Shaping a minibinder against ribosomal RNA large subunit methyltransferase H

The starting design is a helical minibinder of 71 residues, set against helices and loops of ribosomal RNA large subunit methyltransferase H from Alphaproteobacteria. Every structure and binding effect here is inferred by computation, not measured.

Target sequence: MHITIVAVGRLKPSPLLSLVQDYVTPLHWKVTFKELDPKEEAKSTFGEKFLSLIPKNTFLIALDEKGTSLSSMDFSHHIEKWQTQGESHLCFLIGAARGLPPLAQQKAQMTLSFGRTTWPHMMVRLLLVEQLYRAQQILSGHPYHRE

Starting binder: MSNLSEEELKKLGKEQAEELGFKPDMSKEEKKAKIDELAEGLRALGVKPEVVKKLLEMMYIANPDVKELMQ

Folding the sequences together gives this model.
């Protein structure tokens, strides 16, 4: 299964980026990041530019605090369900602090959140890859999740 | 990671504060409350304590005025 992550904001070389990489490296799924410059968010063409990064034939998941609340077990069940339904390519959409462009929100097939906490938008990538790693361990029966 | 000077580390701390949603006009008490909220949220998601510790360290480096409250 291939996972594409389209996000507003570029993660610069930093301890935050290093943690993201630490979680991606052990994933069995191929992960591709596509990032948009937040300075372009004010332009009228930003929504179309955001959509142009979304690969064809993907299952689109928006990450938004108003989405369905997500536990680690719930997230792992979604991953398993998508794999069982034959989804070969997932695309996660992460907006800026102001949220996703309306065109991208309208195309999302599901909207999820990570619990009830309002997360800084630059942390959402880290939370996503941590939860992907945890889902991989849950589905393989690895004890990482229990600890 | 290459070694970074104190000035480079201070610059990274300021940039990380902005990325983590800490505004310049927030009081140190408001920042502390935000850090505590994020830590609780991480624990509720089941994030490992060692990773939560690393993220908290990043937040305190990004907000040195909050670190004074911990002493």
């Amino acid at each position: 299964m291939h996972i594409t992550i389209v996000a507003v904001g570029r993660l610069k070389p930093s301890p935050l980026l290093s943690l993201v990489q630490d979680y991606v490296t052990p994933l069995h799924w191929k992960v591709t990041f596509k990032e948009l410059d937040p300075k372009e968010e004010a332009k009228s063409t930003f929504g179309e530019k955001f959509l142009s990064l979304i690969p064809k034939n993907t299952f689109l998941i928006a990450l938004d605090e108003k989405g369905t609340s997500l536990s680690s077990m719930d997230f792992s069940h979604h991953i398993e369900k998508w794999q069982t339904q034959g989804e070969s390519h997932l695309c996660f959409l992460i907006g800026a602090a102001r949220g996703l462009p309306p065109l991208a929100q309208q195309k999302a097939q599901m909207t999820l959140s990570f619990g009830r906490t309002t997360w800084p938008h630059m942390m959402v990538r880290l939370l996503l890859v941590e939860q992907l790693y945890r889902a991989q361990q849950i589905l393989s029966g690895h004890p990482y999740h229990r600890e | 990671m290459s070694n970074l000077s104190e000035e480079e580390l201070k610059k990274l701390g300021k940039e990380q504060a902005e990325e983590l949603g800490f505004k310049p006009d927030m009081s140190k008490e408001e920042k502390k409350a935000k850090i505590d909220e994020l830590a609780e949220g991480l624990r509720a998601l089941g994030v490992k304590p060692e990773v939560v510790k690393k993220l908290l360290e990043m937040m305190y480096i990004a907000n040195p005025d909050v670190k004074e409250l911990m002493q």

On the binder's first helix, Glu19 and Leu20 meet target Met122 and Met123. On the second, Leu38, Leu42 and Leu45 gather around target Trp119. In the following loop, the Gly46 backbone hydrogen-bonds to target Arg134. The third helix lays Val51, Leu55, Met58 and Met59 across a largely nonpolar surface. Each round is compared with the reference, the best design so far, and residues are the binder's unless marked as the target's.

True or false: compared with the starting design, E19M changes predicted binding very little.

Result: False; predicted binding improves, and E19M enters the reference. Glu19 rests against target Met122, while Met19 keeps that contact and adds target Leu16. A flexible, uncharged side chain probably suits these greasy neighbours better than a carboxylate.

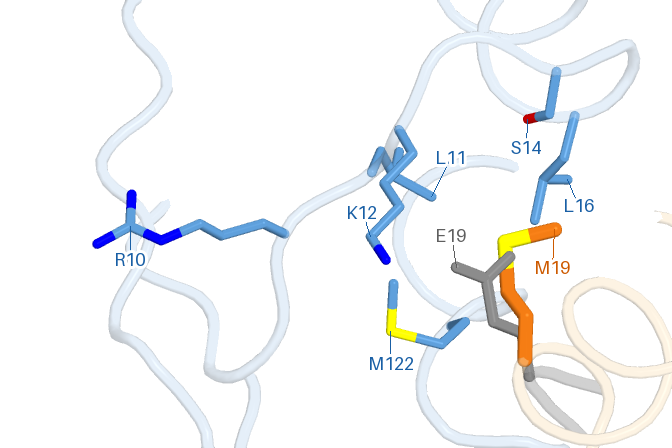
E19M, with the old side chain gray, the new one orange, and target residues including Leu16 and Met122 blue. These views use one predicted model apiece and draw its polar contacts as dashes; a bond that most other predictions lack is treated as absent in the text.

What do you predict L42I+G46D does to target engagement?

Result: Probably weaker engagement, so the reference stands. Ile42 keeps target Trp119 but loses target Met123. Asp46 retains the backbone bond to target Arg134 and adds hydrogen bonding to target Ser72. Elsewhere, contacts rearrange, with Met19, Leu55 and Met59 all losing nonpolar partners. New hydrogen bonds evidently do not guarantee a better design.

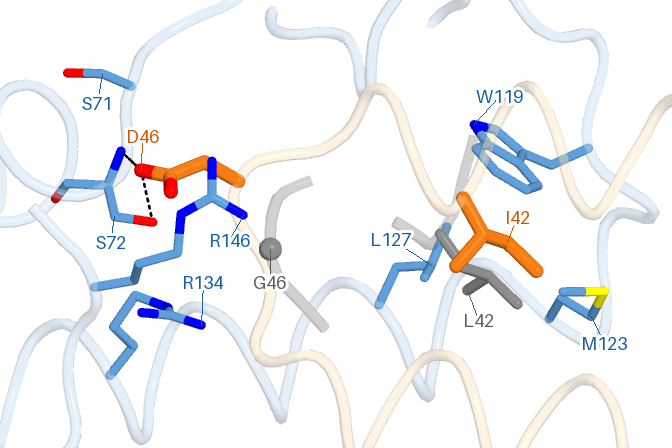
L42I+G46D beside target Ser72, Trp119, Met123 and Arg134.

Assume V47H is introduced. Is binding predicted to drop?

Result: Yes, it is predicted to drop sharply, and the edit is discarded. In the loop, Val47 only grazes target Glu130 and Arg134. His47 settles against target Leu127 and Glu130, but Leu45 loses target Leu127 and Met19 loses target Leu16. The polar ring may be a poor partner for that leucine and may disturb the packing nearby.

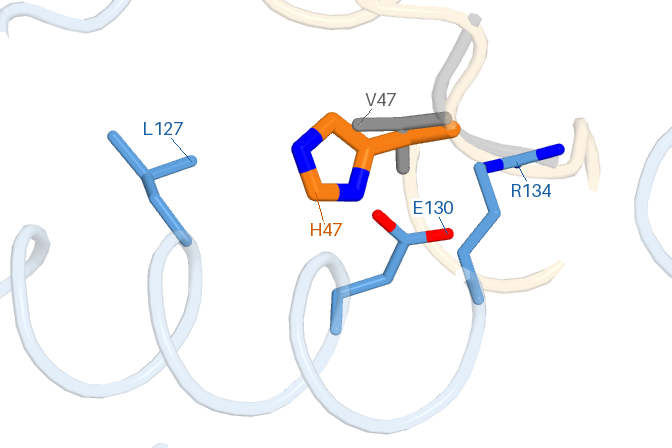
V47H beside target Leu127, Glu130 and Arg134.

Suppose D36A+A39T is present. Would we expect a poorer binder?

Result: No, one predicted to be about as good, and the reference is unchanged. Neither of these second-helix positions touches the target steadily, before or after. Elsewhere, Glu37 gains target Thr117 while Met59 loses target Met123.

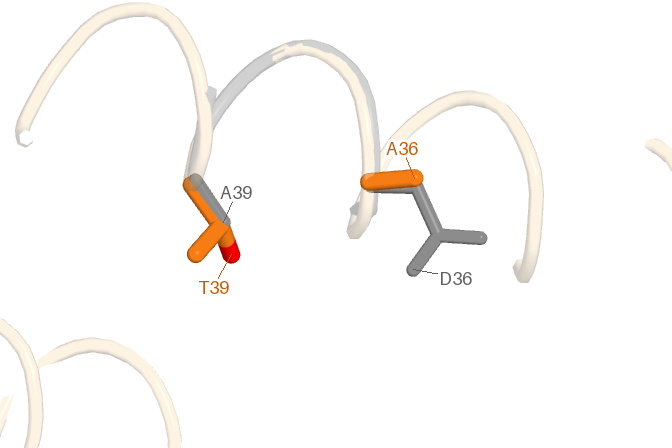
D36A+A39T, with no target residue close enough to draw.

True or false: L20D+L55Q makes little difference to modelled binding.

Result: False; modelled binding deteriorates, so both leucines stay. Leu20 lies against target Met123, whereas Asp20 merely brushes target Pro120. Gln55 keeps target Leu126 and hydrogen-bonds to target Tyr23, but gives up target Leu19, and the binder shifts. Polar groups must shed water to enter a nonpolar patch, a cost the new bond may not repay.

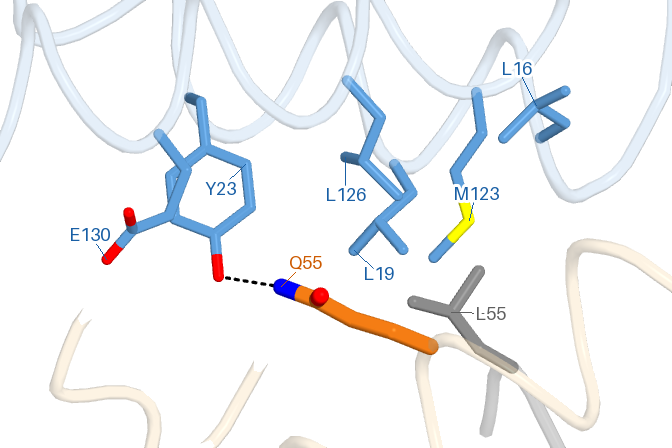
L55Q beside target Leu19, Tyr23 and Leu126.

What consequence do you expect from L45R+M58L?

Result: Engagement is predicted to weaken, and neither edit is kept. Leu45 nestles among target Phe114, Trp119 and Leu127. Of these, Arg45 keeps only the phenylalanine, while hydrogen-bonding to the backbone of target Leu70. Leu58 holds target Pro15 but loses methionine's contact with target Leu16. Thinner hydrophobic packing at either site could be responsible.

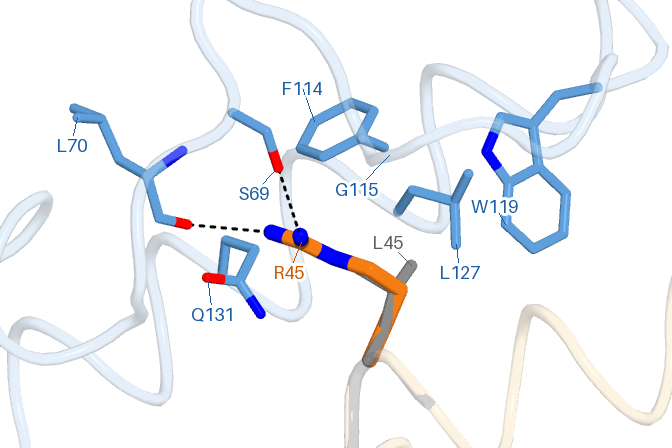
L45R beside target Leu70, Phe114, Trp119 and Leu127.

Assume the third helix carries L55F+M58F. Does predicted binding fall?

Result: Yes, it is predicted to fall, and the reference holds. Phe55 trades target Leu19 and Leu126 for target Met123, while Phe58 keeps target Pro15 and Leu16. Gln16 and Leu38 gain contacts, but Met19, Leu45 and Met59 lose some. The rings may be too bulky or rigid for this fit, hydrophobic though they are.

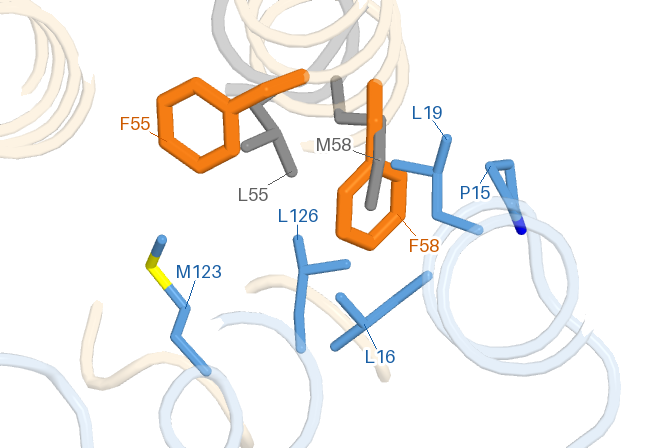
L55F+M58F beside target Pro15, Leu16, Leu19, Met123 and Leu126.

Suppose the edits are Q16L+L45M. Would the binder become poorer?

Result: Yes, a far poorer one by prediction, and the pair is dropped. In the reference, Gln16 skims target Pro15 and Leu45 occupies its hydrophobic cluster. The variant cannot be placed reliably on the target, so there are no new contacts to explain the decline.

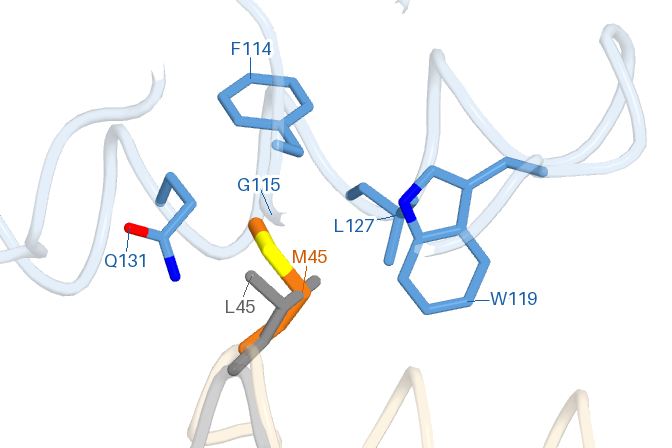
L45M with target Phe114, Trp119 and Leu127.

True or false: Q16Y+K48P leaves predicted binding almost unchanged.

Result: False; predicted binding improves, and both edits join the reference. Tyr16 lies against target Ser14 and Pro15, where glutamine hardly reaches. Pro48 preserves lysine's contact with target Tyr144. Met19 also gains target Ser14, and Glu37 gains target Thr117. The tyrosine may cover more surface and the proline may steady the loop, but their contributions cannot be separated.

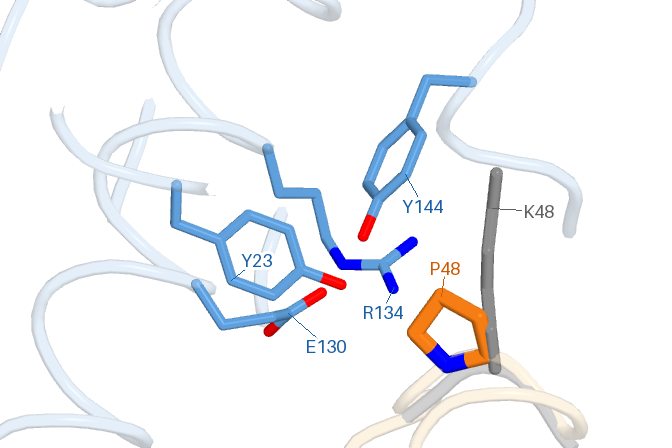
K48P beside target Tyr23, Glu130, Arg134 and Tyr144.

How do you predict L20Y affects engagement?

Result: Computed engagement weakens, so Leu20 remains. Tyr20 keeps target Met123 and adds target Pro120, while neighbouring Met19 loses target Ser14. Perhaps this site suits a moderately sized, wholly nonpolar side chain, which would also fit the earlier round with aspartate.

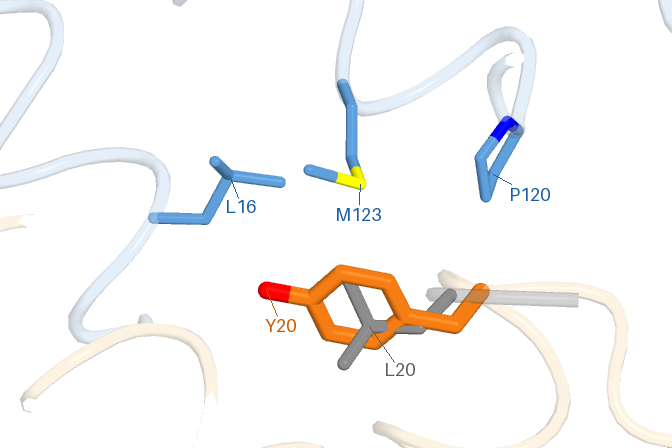
L20Y beside target Leu16, Pro120 and Met123.

Assume G41M+L42M is introduced on the second helix. Is binding expected to drop?

Result: Yes, a drop is predicted, and the pair is set aside. Gly41 scarcely meets target Thr117 and Trp119, whereas Met41 presses against both. Met42 keeps target Trp119 but loses target Met123, and Glu37 switches from packing to hydrogen bonding with target Thr117. Crowding around the tryptophan is one possible cause.

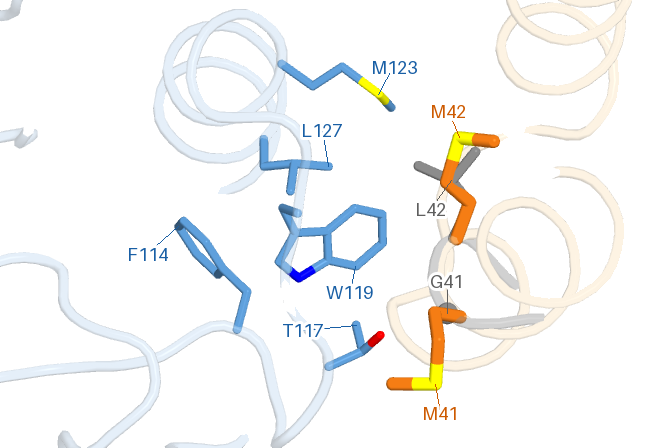
G41M+L42M beside target Thr117, Trp119 and Met123.

Suppose E37I+M58K is present. Would this make a poorer binder?

Result: Yes, it is predicted to be much poorer, and the reference stays. Beforehand, Glu37 touches target Thr117 and Met58 covers target Pro15 and Leu16. Afterwards, no dependable binding arrangement emerges. A lysine charge on that nonpolar patch could be costly, though the isoleucine may contribute too.

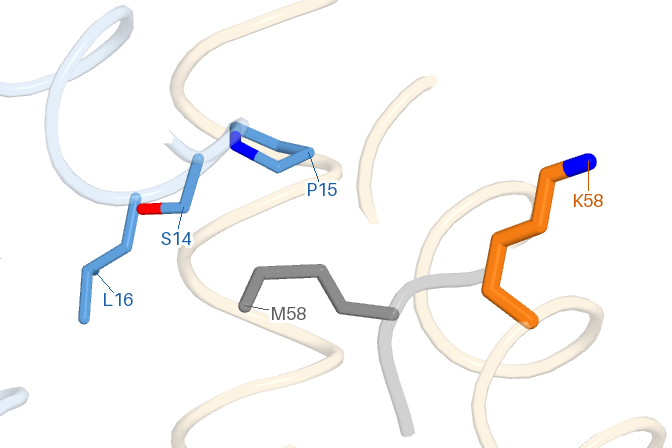
M58K, with the variant laid onto the earlier design's pose, beside target Ser14, Pro15 and Leu16.

True or false: L42V changes computed binding very little.

Result: True; predicted binding is about level, and Leu42 is retained. The shorter valine still meets target Trp119 but no longer reaches target Met123. That contact seems dispensable, so its loss alone probably does not explain the rounds containing L42I or L42M.

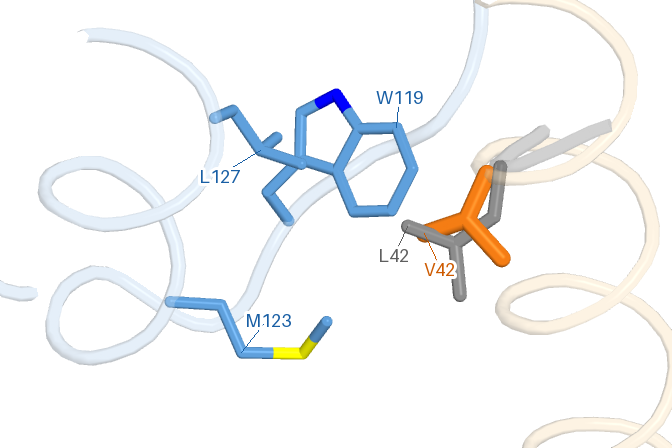
L42V beside target Trp119, Met123 and Leu127.

What would L45I+M58T mean for target engagement?

Result: Much weaker predicted engagement, so neither edit carries forward. Ile45 keeps target Phe114 and Leu127 but loses target Trp119. Thr58 keeps target Pro15 but loses target Leu16, which Tyr16 now touches. Both new side chains branch close to the backbone, which may limit their reach and suit a helix less well.

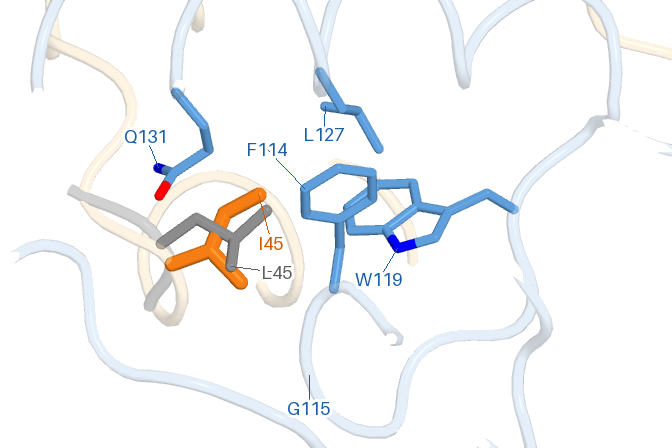
L45I beside target Phe114, Trp119 and Leu127.

Assume the loops carry G21D+V47L. Is binding predicted to decline?

Result: No, it is predicted to rise, and the pair enters the reference. Gly21 has no lasting contact, but Asp21 rests on target Pro120 and hydrogen-bonds to the backbone and side chain of target His121. Leu47 fits against target Leu127 and Glu130, as histidine does earlier, but without Leu45 losing its hold. Nonpolar packing, the new polar bonds or both may account for the gain.

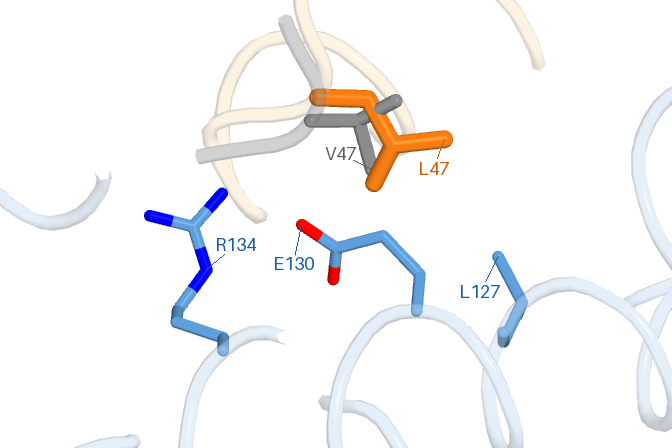
V47L beside target Leu127, Glu130 and Arg134.

Suppose the fourth helix carries L69E. Would the binder be any poorer?

Result: No, it is modelled as about equally good, and the reference is unchanged. Neither side chain makes steady contact with the target. Leu20, Leu42 and Met59 all lose target Met123, with little apparent cost.

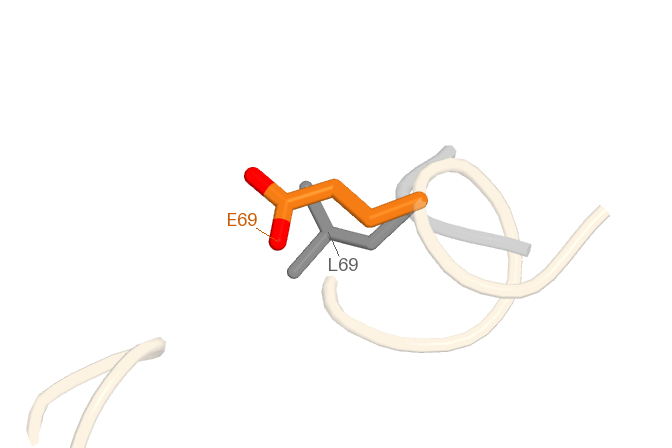
L69E, with no target residue near enough to show.

True or false: L9R has little effect on predicted binding.

Result: True; predicted binding holds about steady, and the edit is not adopted. This first-helix position has no stable target partner as either leucine or arginine, which probably explains why the charge is tolerated.

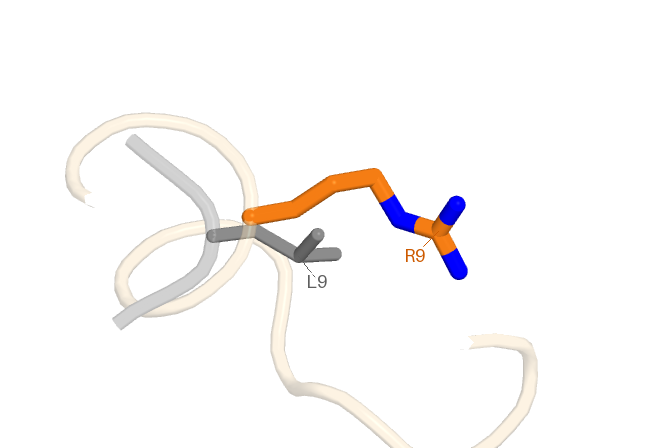
L9R, with no target residue within drawing range.

What do you predict for engagement with M1L+D36A?

Result: Far weaker computed engagement, so the reference stands. Neither position contacts the target steadily, before or after, although Met19 loses target Leu11 and Leu47 loses target Leu127. The contacts do not explain so large a fall. D36A is tolerated earlier, but with a different partner and reference, so M1L cannot be singled out.

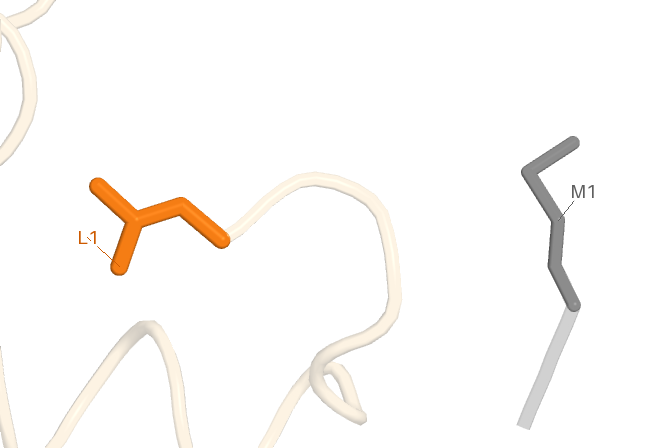
M1L, with the old binder laid onto the new pose and no target residue close enough to draw.

The best design overall carries Q16Y+E19M+G21D+V47L+K48P. It is predicted to bind far better than the start, with a confidently modelled interface.

Final binder: MSNLSEEELKKLGKEYAEMLDFKPDMSKEEKKAKIDELAEGLRALGLPPEVVKKLLEMMYIANPDVKELMQ

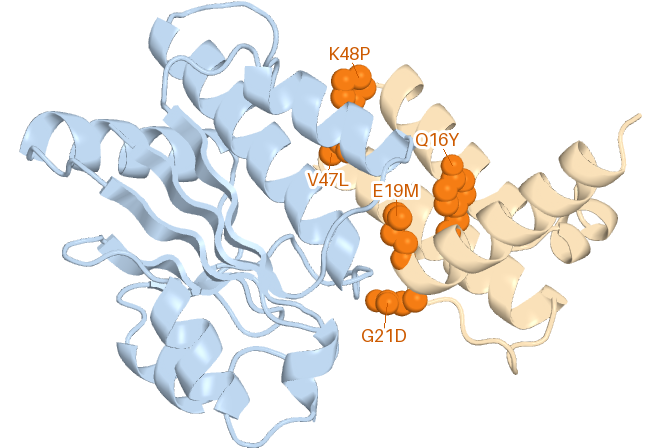
The whole final complex, with the target pale blue, the binder pale orange and side chains that differ from the start as orange spheres.

So what does this target want? The predictions favor a closely fitted hydrophobic face: Leu38, Leu42 and Leu45 around target Trp119, Leu20 against target Met123, Leu55 against target Leu19 and Leu126, and Met58 over target Pro15 and Leu16. Position 42 also accepts valine. Methionine at 19, reaching target Leu16 and Met122, is the only gain traced to a single edit.

Around that face, the predictions favor Tyr16 together with Pro48, and Leu47 together with an Asp21 that hydrogen-bonds to target His121, while Gly46 keeps its backbone bond to target Arg134. They disfavor histidine at 47 and tyrosine at 20. From paired edits, they also caution against replacing Leu45, Leu55 or Met58, whether with polar groups or with hydrophobic side chains of another shape.